Engineer: The target is a bacterial response regulator transcription factor: MISKDYKVLVVDDEDEVREMIRRILRFSNYQVIEARDGDEGLQKAVDEKPDLITLDIMMPGKDGFRLCAELKQHAATKHIPVVVLTVAGSRKKAMNAGADYYMNKLFSIDEFVKVINHLVGRRPSEQPSA

The starting minibinder is: MSEAMRDLYEWFREQQEFNRRRLEELEREYNREEEEVEEEEEEIGEEEAEEIEEEIKIDFKEKTRKVYRRFKKLLMLFQEIMKILRENQ

A model of the two together, with the target as the first chain:
């Protein structure tokens, strides 16, 4: 059986966080696309058609909430699962903006990878060994 | 998985928990400051409240950036050691 190459778009204006998430995902055999703001995030989501998007709701201004809403309204991207990575207190706002899941940025790596695997539909046989 | 790889993984998980607790302290401070601005909004106006909230977010992100930077360095070290241990299996 041929394993699918899954692609994740990571949207975060903080270089350190974006690089951290990239390393975690690549270690779990995901392809990673990066964006630094909402406009780049939307454009790459349309162009690259990722299997899942992680985004930072704490980007400057309302950029994170705006991006989440735009992704869920756009015909090319509305089916793509969106995981909001943010500070706790923002869960309700993230889910109201259309997020499929909410998670703290200093998560358990195991829990993060499990959530990503589940949302993209990755089978246990396709997951790397711990 | 070798015993060495298991021990390294457990150590790294403990480092994640330490950093999570520090983030929780910063989140509590952020939430308190945000609530104070919301309580003052009628007196200072919506536009000024939004400016102050943005300043609070910027300060919060600077403090959490230090935690993320430290954790990223630990992650890089963890991954390098795991690579070495796997190559010696």
């Amino acid at each position: 059986m041929i394993s699918k190459d899954y692609k994740v778009l990571v949207v975060d204006d903080e270089d350190e966080v974006r690089e951290m998430i990239r390393r975690i995902l690549r270690f779990s055999n995901y392809q990673v696309i990066e964006a630094r703001d909402g406009d780049e995030g939307l454009q790459k989501a349309v162009d690259e058609k990722p299997d899942l998007i992680t985004l930072d709701i704490m980007m400057p201004g309302k950029d994170g909430f705006r991006l989440c809403a735009e992704l869920k309204q756009h015909a090319a991207t509305k089916h793509i699962p969106v995981v909001v990575l943010t500070v706790a207190g923002s869960r309700k706002k993230a889910m109201n903006a259309g997020a499929d899941y909410y998670m703290n940025k200093l998560f358990s790596i195991d829990e993060f990878v499990k959530v990503i695997n589940h949302l993209v539909g990755r089978r246990p046989s396709e997951q790397p060994s711990a | 998985m070798s015993e060495a790889m298991r021990d390294l993984y457990e150590w790294f998980r403990e480092q994640q928990e330490f950093n999570r607790r520090r983030l929780e302290e910063l989140e509590r401070e952020y939430n308190r400051e945000e609530e104070e601005v919301e309580e003052e909004e009628e007196e200072i106006g919506e536009e000024e409240a939004e400016e102050i909230e943005e300043e609070i977010k910027i300060d919060f992100k600077e403090k959490t950036r230090k935690v993320y930077r430290r954790f990223k360095k630990l992650l890089m070290l963890f991954q390098e050691i795991m690579k070495i241990l796997r190559e010696n299996q």

How does it sit?

Analyst: These structures are computed, so every effect on binding is a prediction rather than a measurement. The binder's first helix lies against the target's Val87, Leu106 and Ile109. Its second runs from the target's Met58 loop, past acidic Asp13, Glu14 and Glu16, to Met20, Arg23 and Phe27.

Engineer: Is changing the binder's glutamine 16 to arginine, tyrosine 68 to isoleucine and phenylalanine 71 to arginine an upgrade?

Analyst: No, a large predicted downgrade, with no reliable placement. Tyr68 covered the target's Val17, Lys105 and Leu106, Phe71 its Met20 and Ile109, and Gln16 its Ile109. Trading rings for less bulk and more charge probably suits this greasy surface poorly.

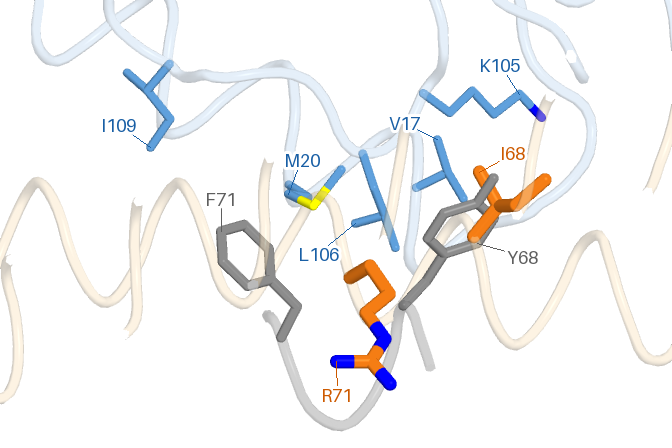
Tyrosine 68 to isoleucine and phenylalanine 71 to arginine, overlaid on the earlier pose near target Val17, Met20 and Ile109, with old side chains gray, new orange and target residues blue. Only one of the repeated predictions is pictured each time, with dashes for its possible hydrogen bonds; the text follows the consensus of the predictions, so the two can differ.

Engineer: If the baseline acquires lysine 72 to alanine and methionine 76 to isoleucine, which way does binding move?

Analyst: Downward, the prediction says. Ile76 still meets the target's Arg23, but Ala72 gives up lysine's salt bridges to the target's Glu16 and Glu19 and its packing against Met20.

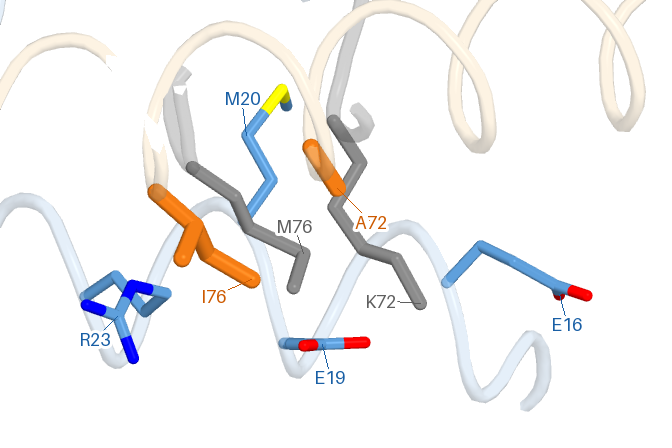
Lysine 72 to alanine and methionine 76 to isoleucine near target Glu16, Glu19, Met20 and Arg23.

Engineer: Do arginine 65 to glutamine, tyrosine 68 to isoleucine and leucine 75 to tyrosine make a better binder?

Analyst: No, a far worse one as modeled, with no dependable pose. Arg65 paired with the target's Glu14, and Leu75 rested on its Arg23 and Ile24. Losing the ring at 68 is again a suspect.

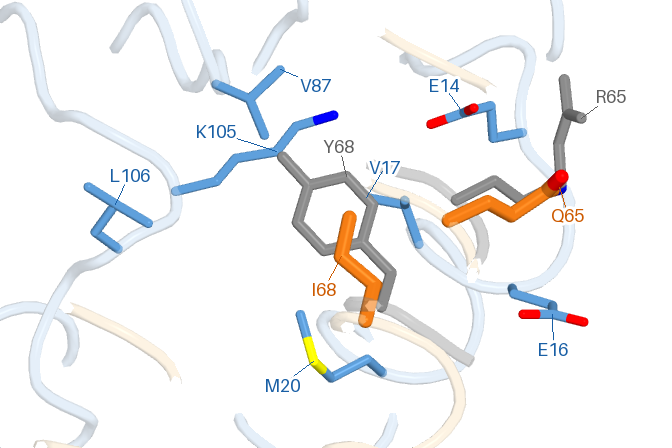
Tyrosine 68 to isoleucine and arginine 65 to glutamine near target Glu14, Val17 and Lys105.

Engineer: Would arginine 20 to glycine, tyrosine 68 to tryptophan and lysine 72 to isoleucine help or hurt?

Analyst: Help, by prediction, so this mutant becomes the baseline. Trp68 trades the target's Leu106 for Met20 while keeping Val17 and Lys105. Ile72 packs against the target's Glu16, Glu19 and Met20 without salt bridges, suggesting bulk matters more there than charge. Binder position 20 only grazes the target either way. No single change can claim the gain.

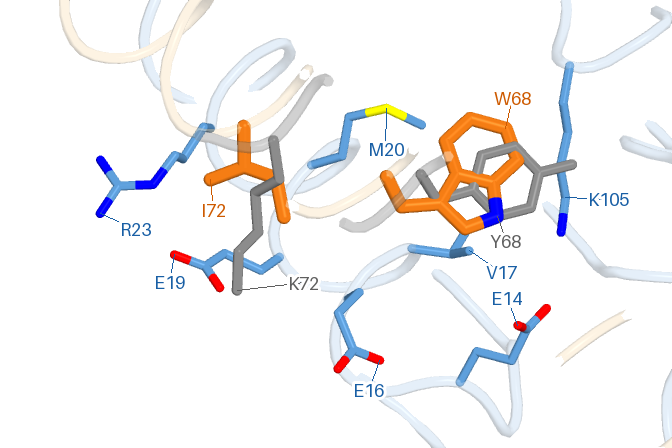
Tyrosine 68 to tryptophan and lysine 72 to isoleucine near target Val17, Glu19 and Met20.

Engineer: Would glutamate 27 to lysine, lysine 61 to arginine and lysine 73 to arginine disrupt binding?

Analyst: Yes, predicted binding weakens. Lys27 loses glutamate's hydrogen bond to the target's Asn104. Arg61 adds a salt bridge to the target's Glu14 but stops packing against Met58, perhaps fitting less snugly. Position 73 makes no lasting contact.

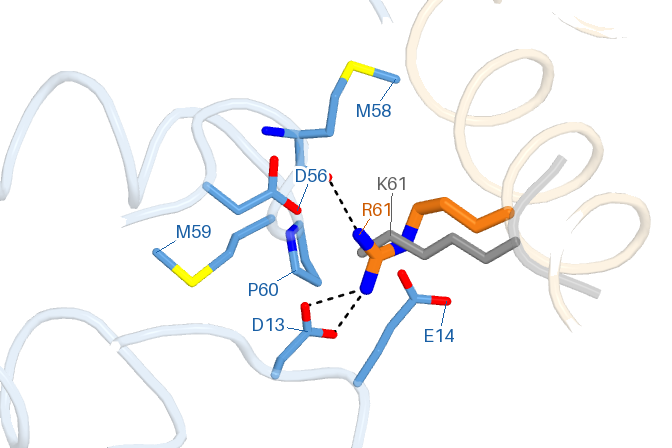
Lysine 61 to arginine near target Asp13, Glu14 and Met58.

Engineer: Tell me plainly whether arginine 69 to lysine, lysine 73 to arginine and glutamine 79 to methionine help or harm.

Analyst: They harm predicted binding badly. Lys69 loses the salt bridge to the target's Glu16. Met79 still touches the target's Phe27, but lacks the amide that hydrogen-bonded to its Arg23 backbone.

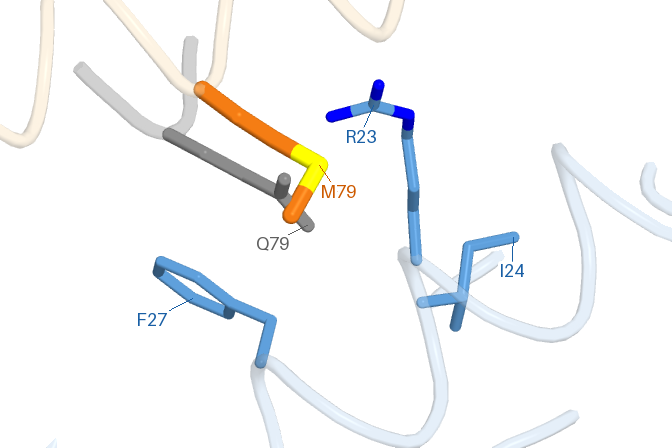
Glutamine 79 to methionine near target Arg23, Ile24 and Phe27.

Engineer: Are phenylalanine 12 to leucine and glutamine 79 to leucine an upgrade?

Analyst: No, a predicted downgrade. Leu12 loses touch with the target's Ile109. Leu79 packs against the target's Arg23, Ile24 and Phe27, but that backbone hydrogen bond disappears again.

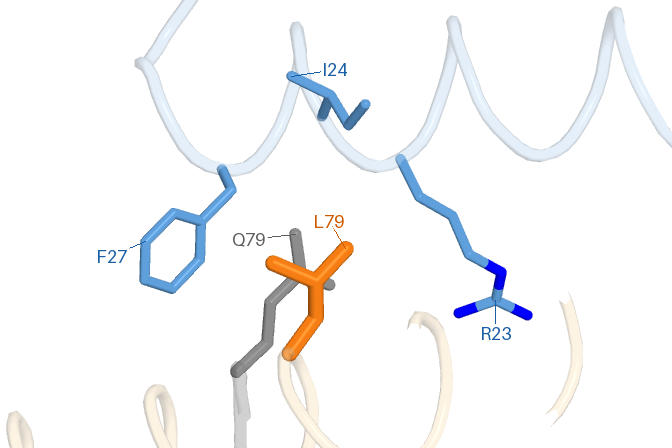
Glutamine 79 to leucine near target Arg23, Ile24 and Phe27.

Engineer: Suppose the baseline takes glutamate 62 to arginine, isoleucine 72 to alanine and methionine 76 to isoleucine. Where does binding go?

Analyst: Sharply downward in the model. Position 62 stays off the interface and Ile76 keeps the target's Arg23, so the likeliest cause is Ala72, which leaves the target's Glu16, Glu19 and Met20 behind.

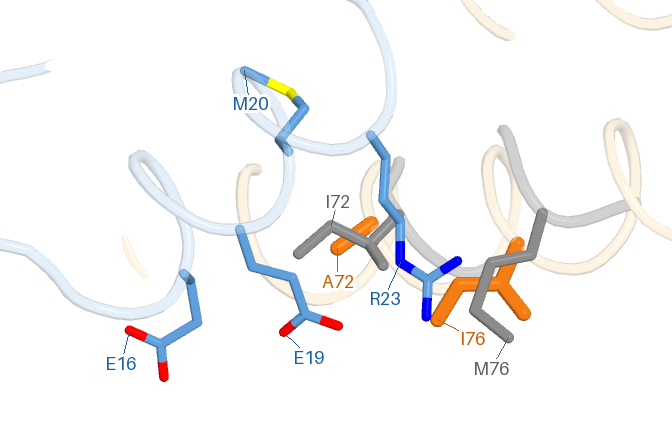
Isoleucine 72 to alanine and methionine 76 to isoleucine near target Glu16, Glu19, Met20 and Arg23.

Engineer: Do lysine 57 to phenylalanine, tryptophan 68 to arginine and arginine 69 to lysine improve the binder?

Analyst: No, it is predicted to be much worse, with no trustworthy placement. Lys57 hydrogen-bonded to the backbone of the target's Met59 and Gly61, and Arg69 paired with its Glu16. Arg68 would put charge against the target's nonpolar Val17 and Met20, plausibly a poor match.

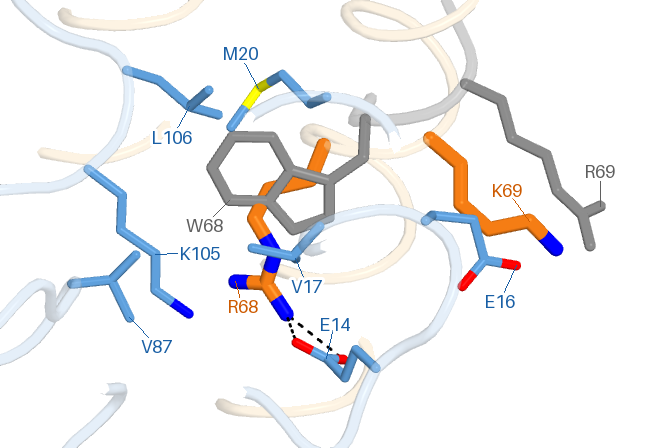
Tryptophan 68 to arginine and arginine 69 to lysine near target Glu16, Val17 and Met20.

Engineer: Would glutamate 27 to lysine and lysine 57 to methionine help or hurt?

Analyst: They are predicted to help, and both join the baseline. Lys27 swaps the hydrogen bond to the target's Asn104 for one to its Val87 backbone, and packs against Val87 and Ala88. Met57 replaces backbone hydrogen bonds with packing along the target's Met58, Met59 and Pro60, a nonpolar match. Lys27 also appeared in a weaker mutant, so its own contribution is uncertain.

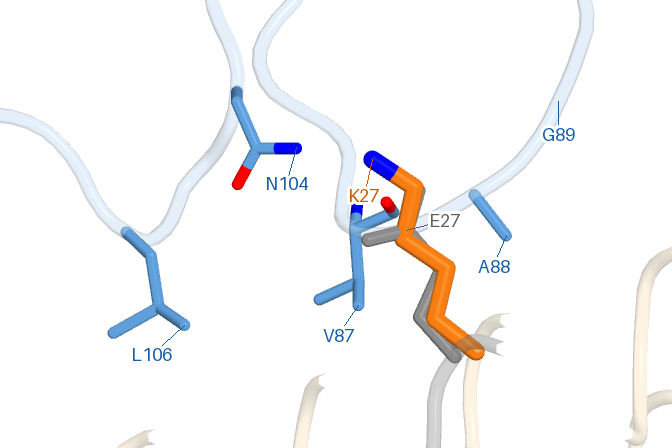
Glutamate 27 to lysine near target Val87, Ala88 and Asn104.

Engineer: Would tyrosine 9 to leucine and isoleucine 72 to alanine disrupt binding?

Analyst: Yes, severely, as computed. Tyr9 only brushed the target's Asp110, and Leu9 has no stable contact. Ala72 keeps the target's Glu19 but loses Glu16 and Met20, again suggesting it is too small.

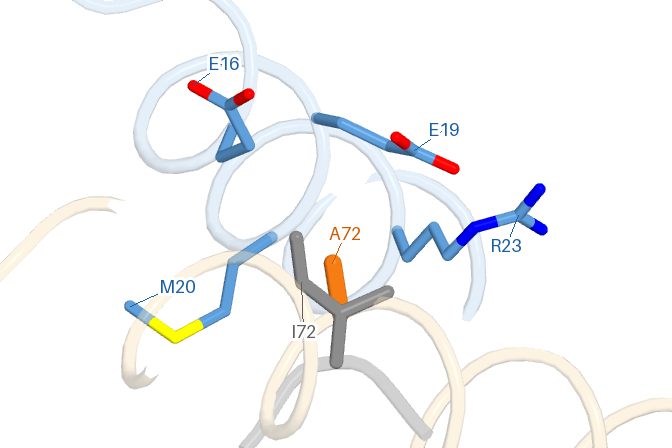
Isoleucine 72 to alanine near target Glu16, Glu19 and Met20.

Engineer: Plainly, do phenylalanine 12 to tyrosine, glycine 20 to arginine and lysine 61 to arginine help or harm?

Analyst: The predicted harm is large. Tyr12 keeps the target's Ile109, and Arg20 finds no steady partner. Arg61 pairs with the target's Glu14 instead of Asp56 and lets go of Met58, while the binder's Met57 slips off the target's Met59 and Pro60. Arginine may unsettle this corner.

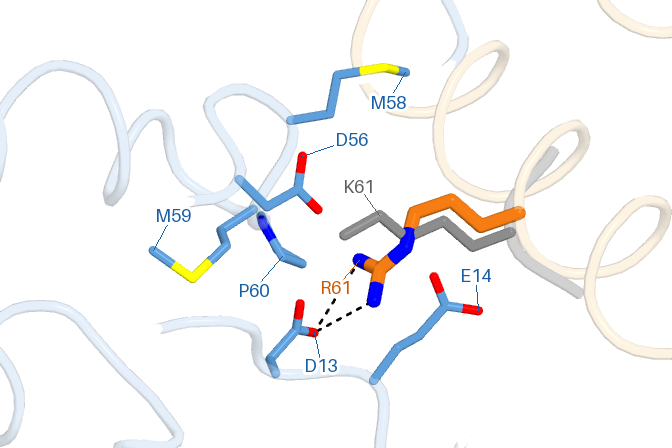
Lysine 61 to arginine near target Asp13, Glu14, Asp56 and Met58.

Engineer: Are glycine 20 to arginine, leucine 23 to isoleucine and leucine 75 to serine an upgrade?

Analyst: No, a steep predicted downgrade, and the binder shifts. Arg20 only skims the target, and Ile23 loses the target's Val87. Ser75 leaves the target's Arg23 and Ile24 for Ile109, probably too small and polar to replace leucine.

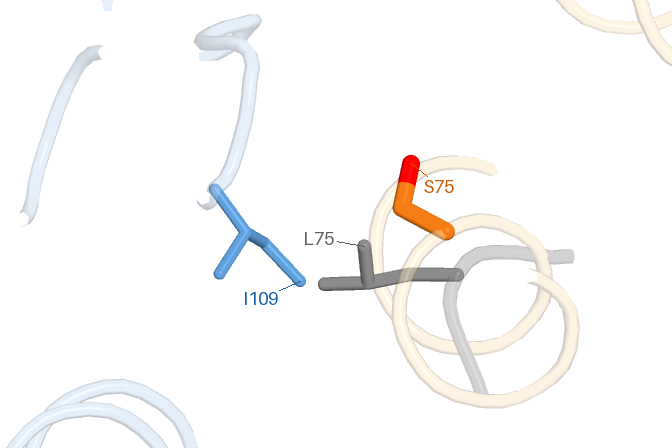
Leucine 75 to serine near target Ile109, with the old binder overlaid on the new pose.

Engineer: If the baseline gains lysine 27 to arginine, phenylalanine 60 to leucine and phenylalanine 71 to tyrosine, how does binding move?

Analyst: It is expected to stay flat, so the baseline stands. Arg27 keeps its packing but loses the hydrogen bond to the target's Val87. Leu60 loosens from the target's Met58 and Val87, while Tyr71 keeps Met20 and adds Leu106. These effects may cancel.

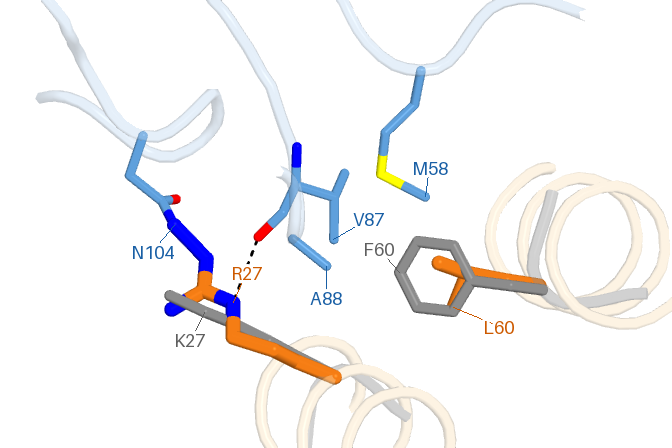
Lysine 27 to arginine and phenylalanine 60 to leucine near target Met58, Val87 and Ala88.

Engineer: Do lysine 27 to phenylalanine, glutamate 38 to glutamine and glutamine 79 to lysine make a better binder?

Analyst: No, a far worse one by prediction. Phe27 on the binder moves from the target's Ala88 toward Lys105 and Leu106, losing the Val87 hydrogen bond. Gln38 hardly reaches the target. Lys79 loses the bond to the target's Arg23 backbone and brings like charges close, which may add to the cost.

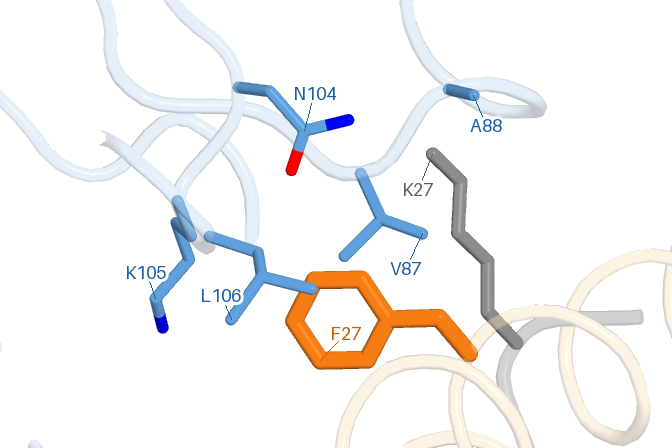
Lysine 27 to phenylalanine near target Val87, Lys105 and Leu106.

Engineer: Would glutamate 24 to lysine, lysine 27 to leucine and glutamate 54 to glutamine help or hurt?

Analyst: Neither, really, in the prediction. Lys24 settles against the target's Leu106, while Gln54 leaves its Pro60. Leu27 packs against the target's Val87 and Ala88 without a hydrogen bond, suggesting that bond is dispensable.

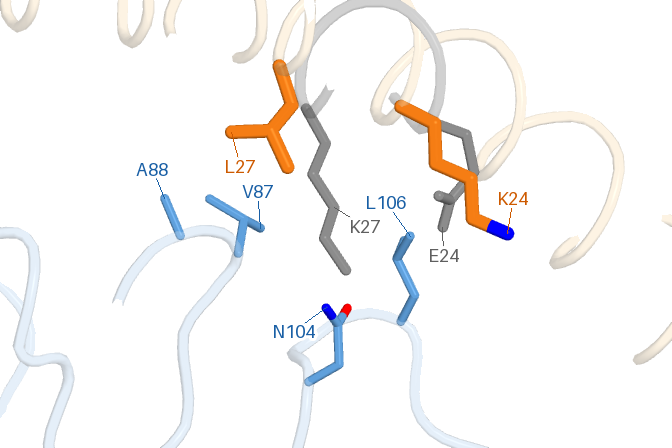
Lysine 27 to leucine and glutamate 24 to lysine near target Val87, Ala88 and Leu106.

Engineer: Which design comes out best?

Analyst: The baseline carrying Gly20, Lys27, Met57, Trp68 and Ile72, predicted to bind far better than the start, with a confidently modeled interface: MSEAMRDLYEWFREQQEFNGRRLEELKREYNREEEEVEEEEEEIGEEEAEEIEEEIMIDFKEKTRKVWRRFIKLLMLFQEIMKILRENQ

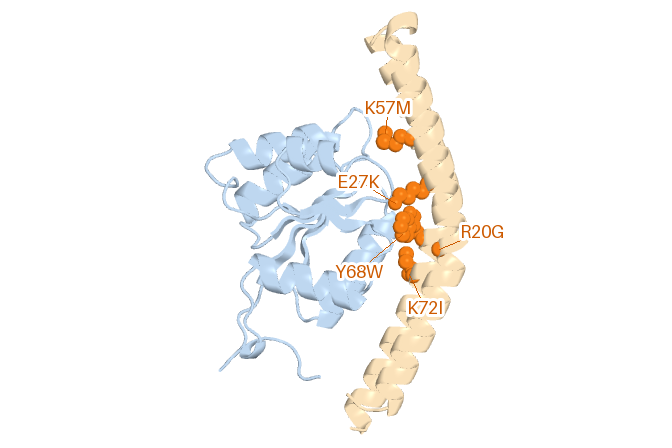
The final complex, with the target pale blue, the binder pale orange and changed side chains as orange spheres.

Engineer: What does this target want from a binder?

Analyst: The predictions favor a large aromatic at binder position 68 and hydrophobic bulk at 72, around the target's Val17 and Met20. They favor Met57 along the target's Met58 loop, Leu75 against its Ile24, and Gln79 bonding to its Arg23 backbone. Binder Lys61 suits the target's Asp13 and Asp56, and Arg69 its Glu16. Binder position 27 appears to accept lysine, arginine or leucine.

Since changes come in groups, individual preferences remain inferences, but the predictions argue against isoleucine or arginine at 68, alanine at 72, arginine at 61, serine at 75, and replacing Gln79.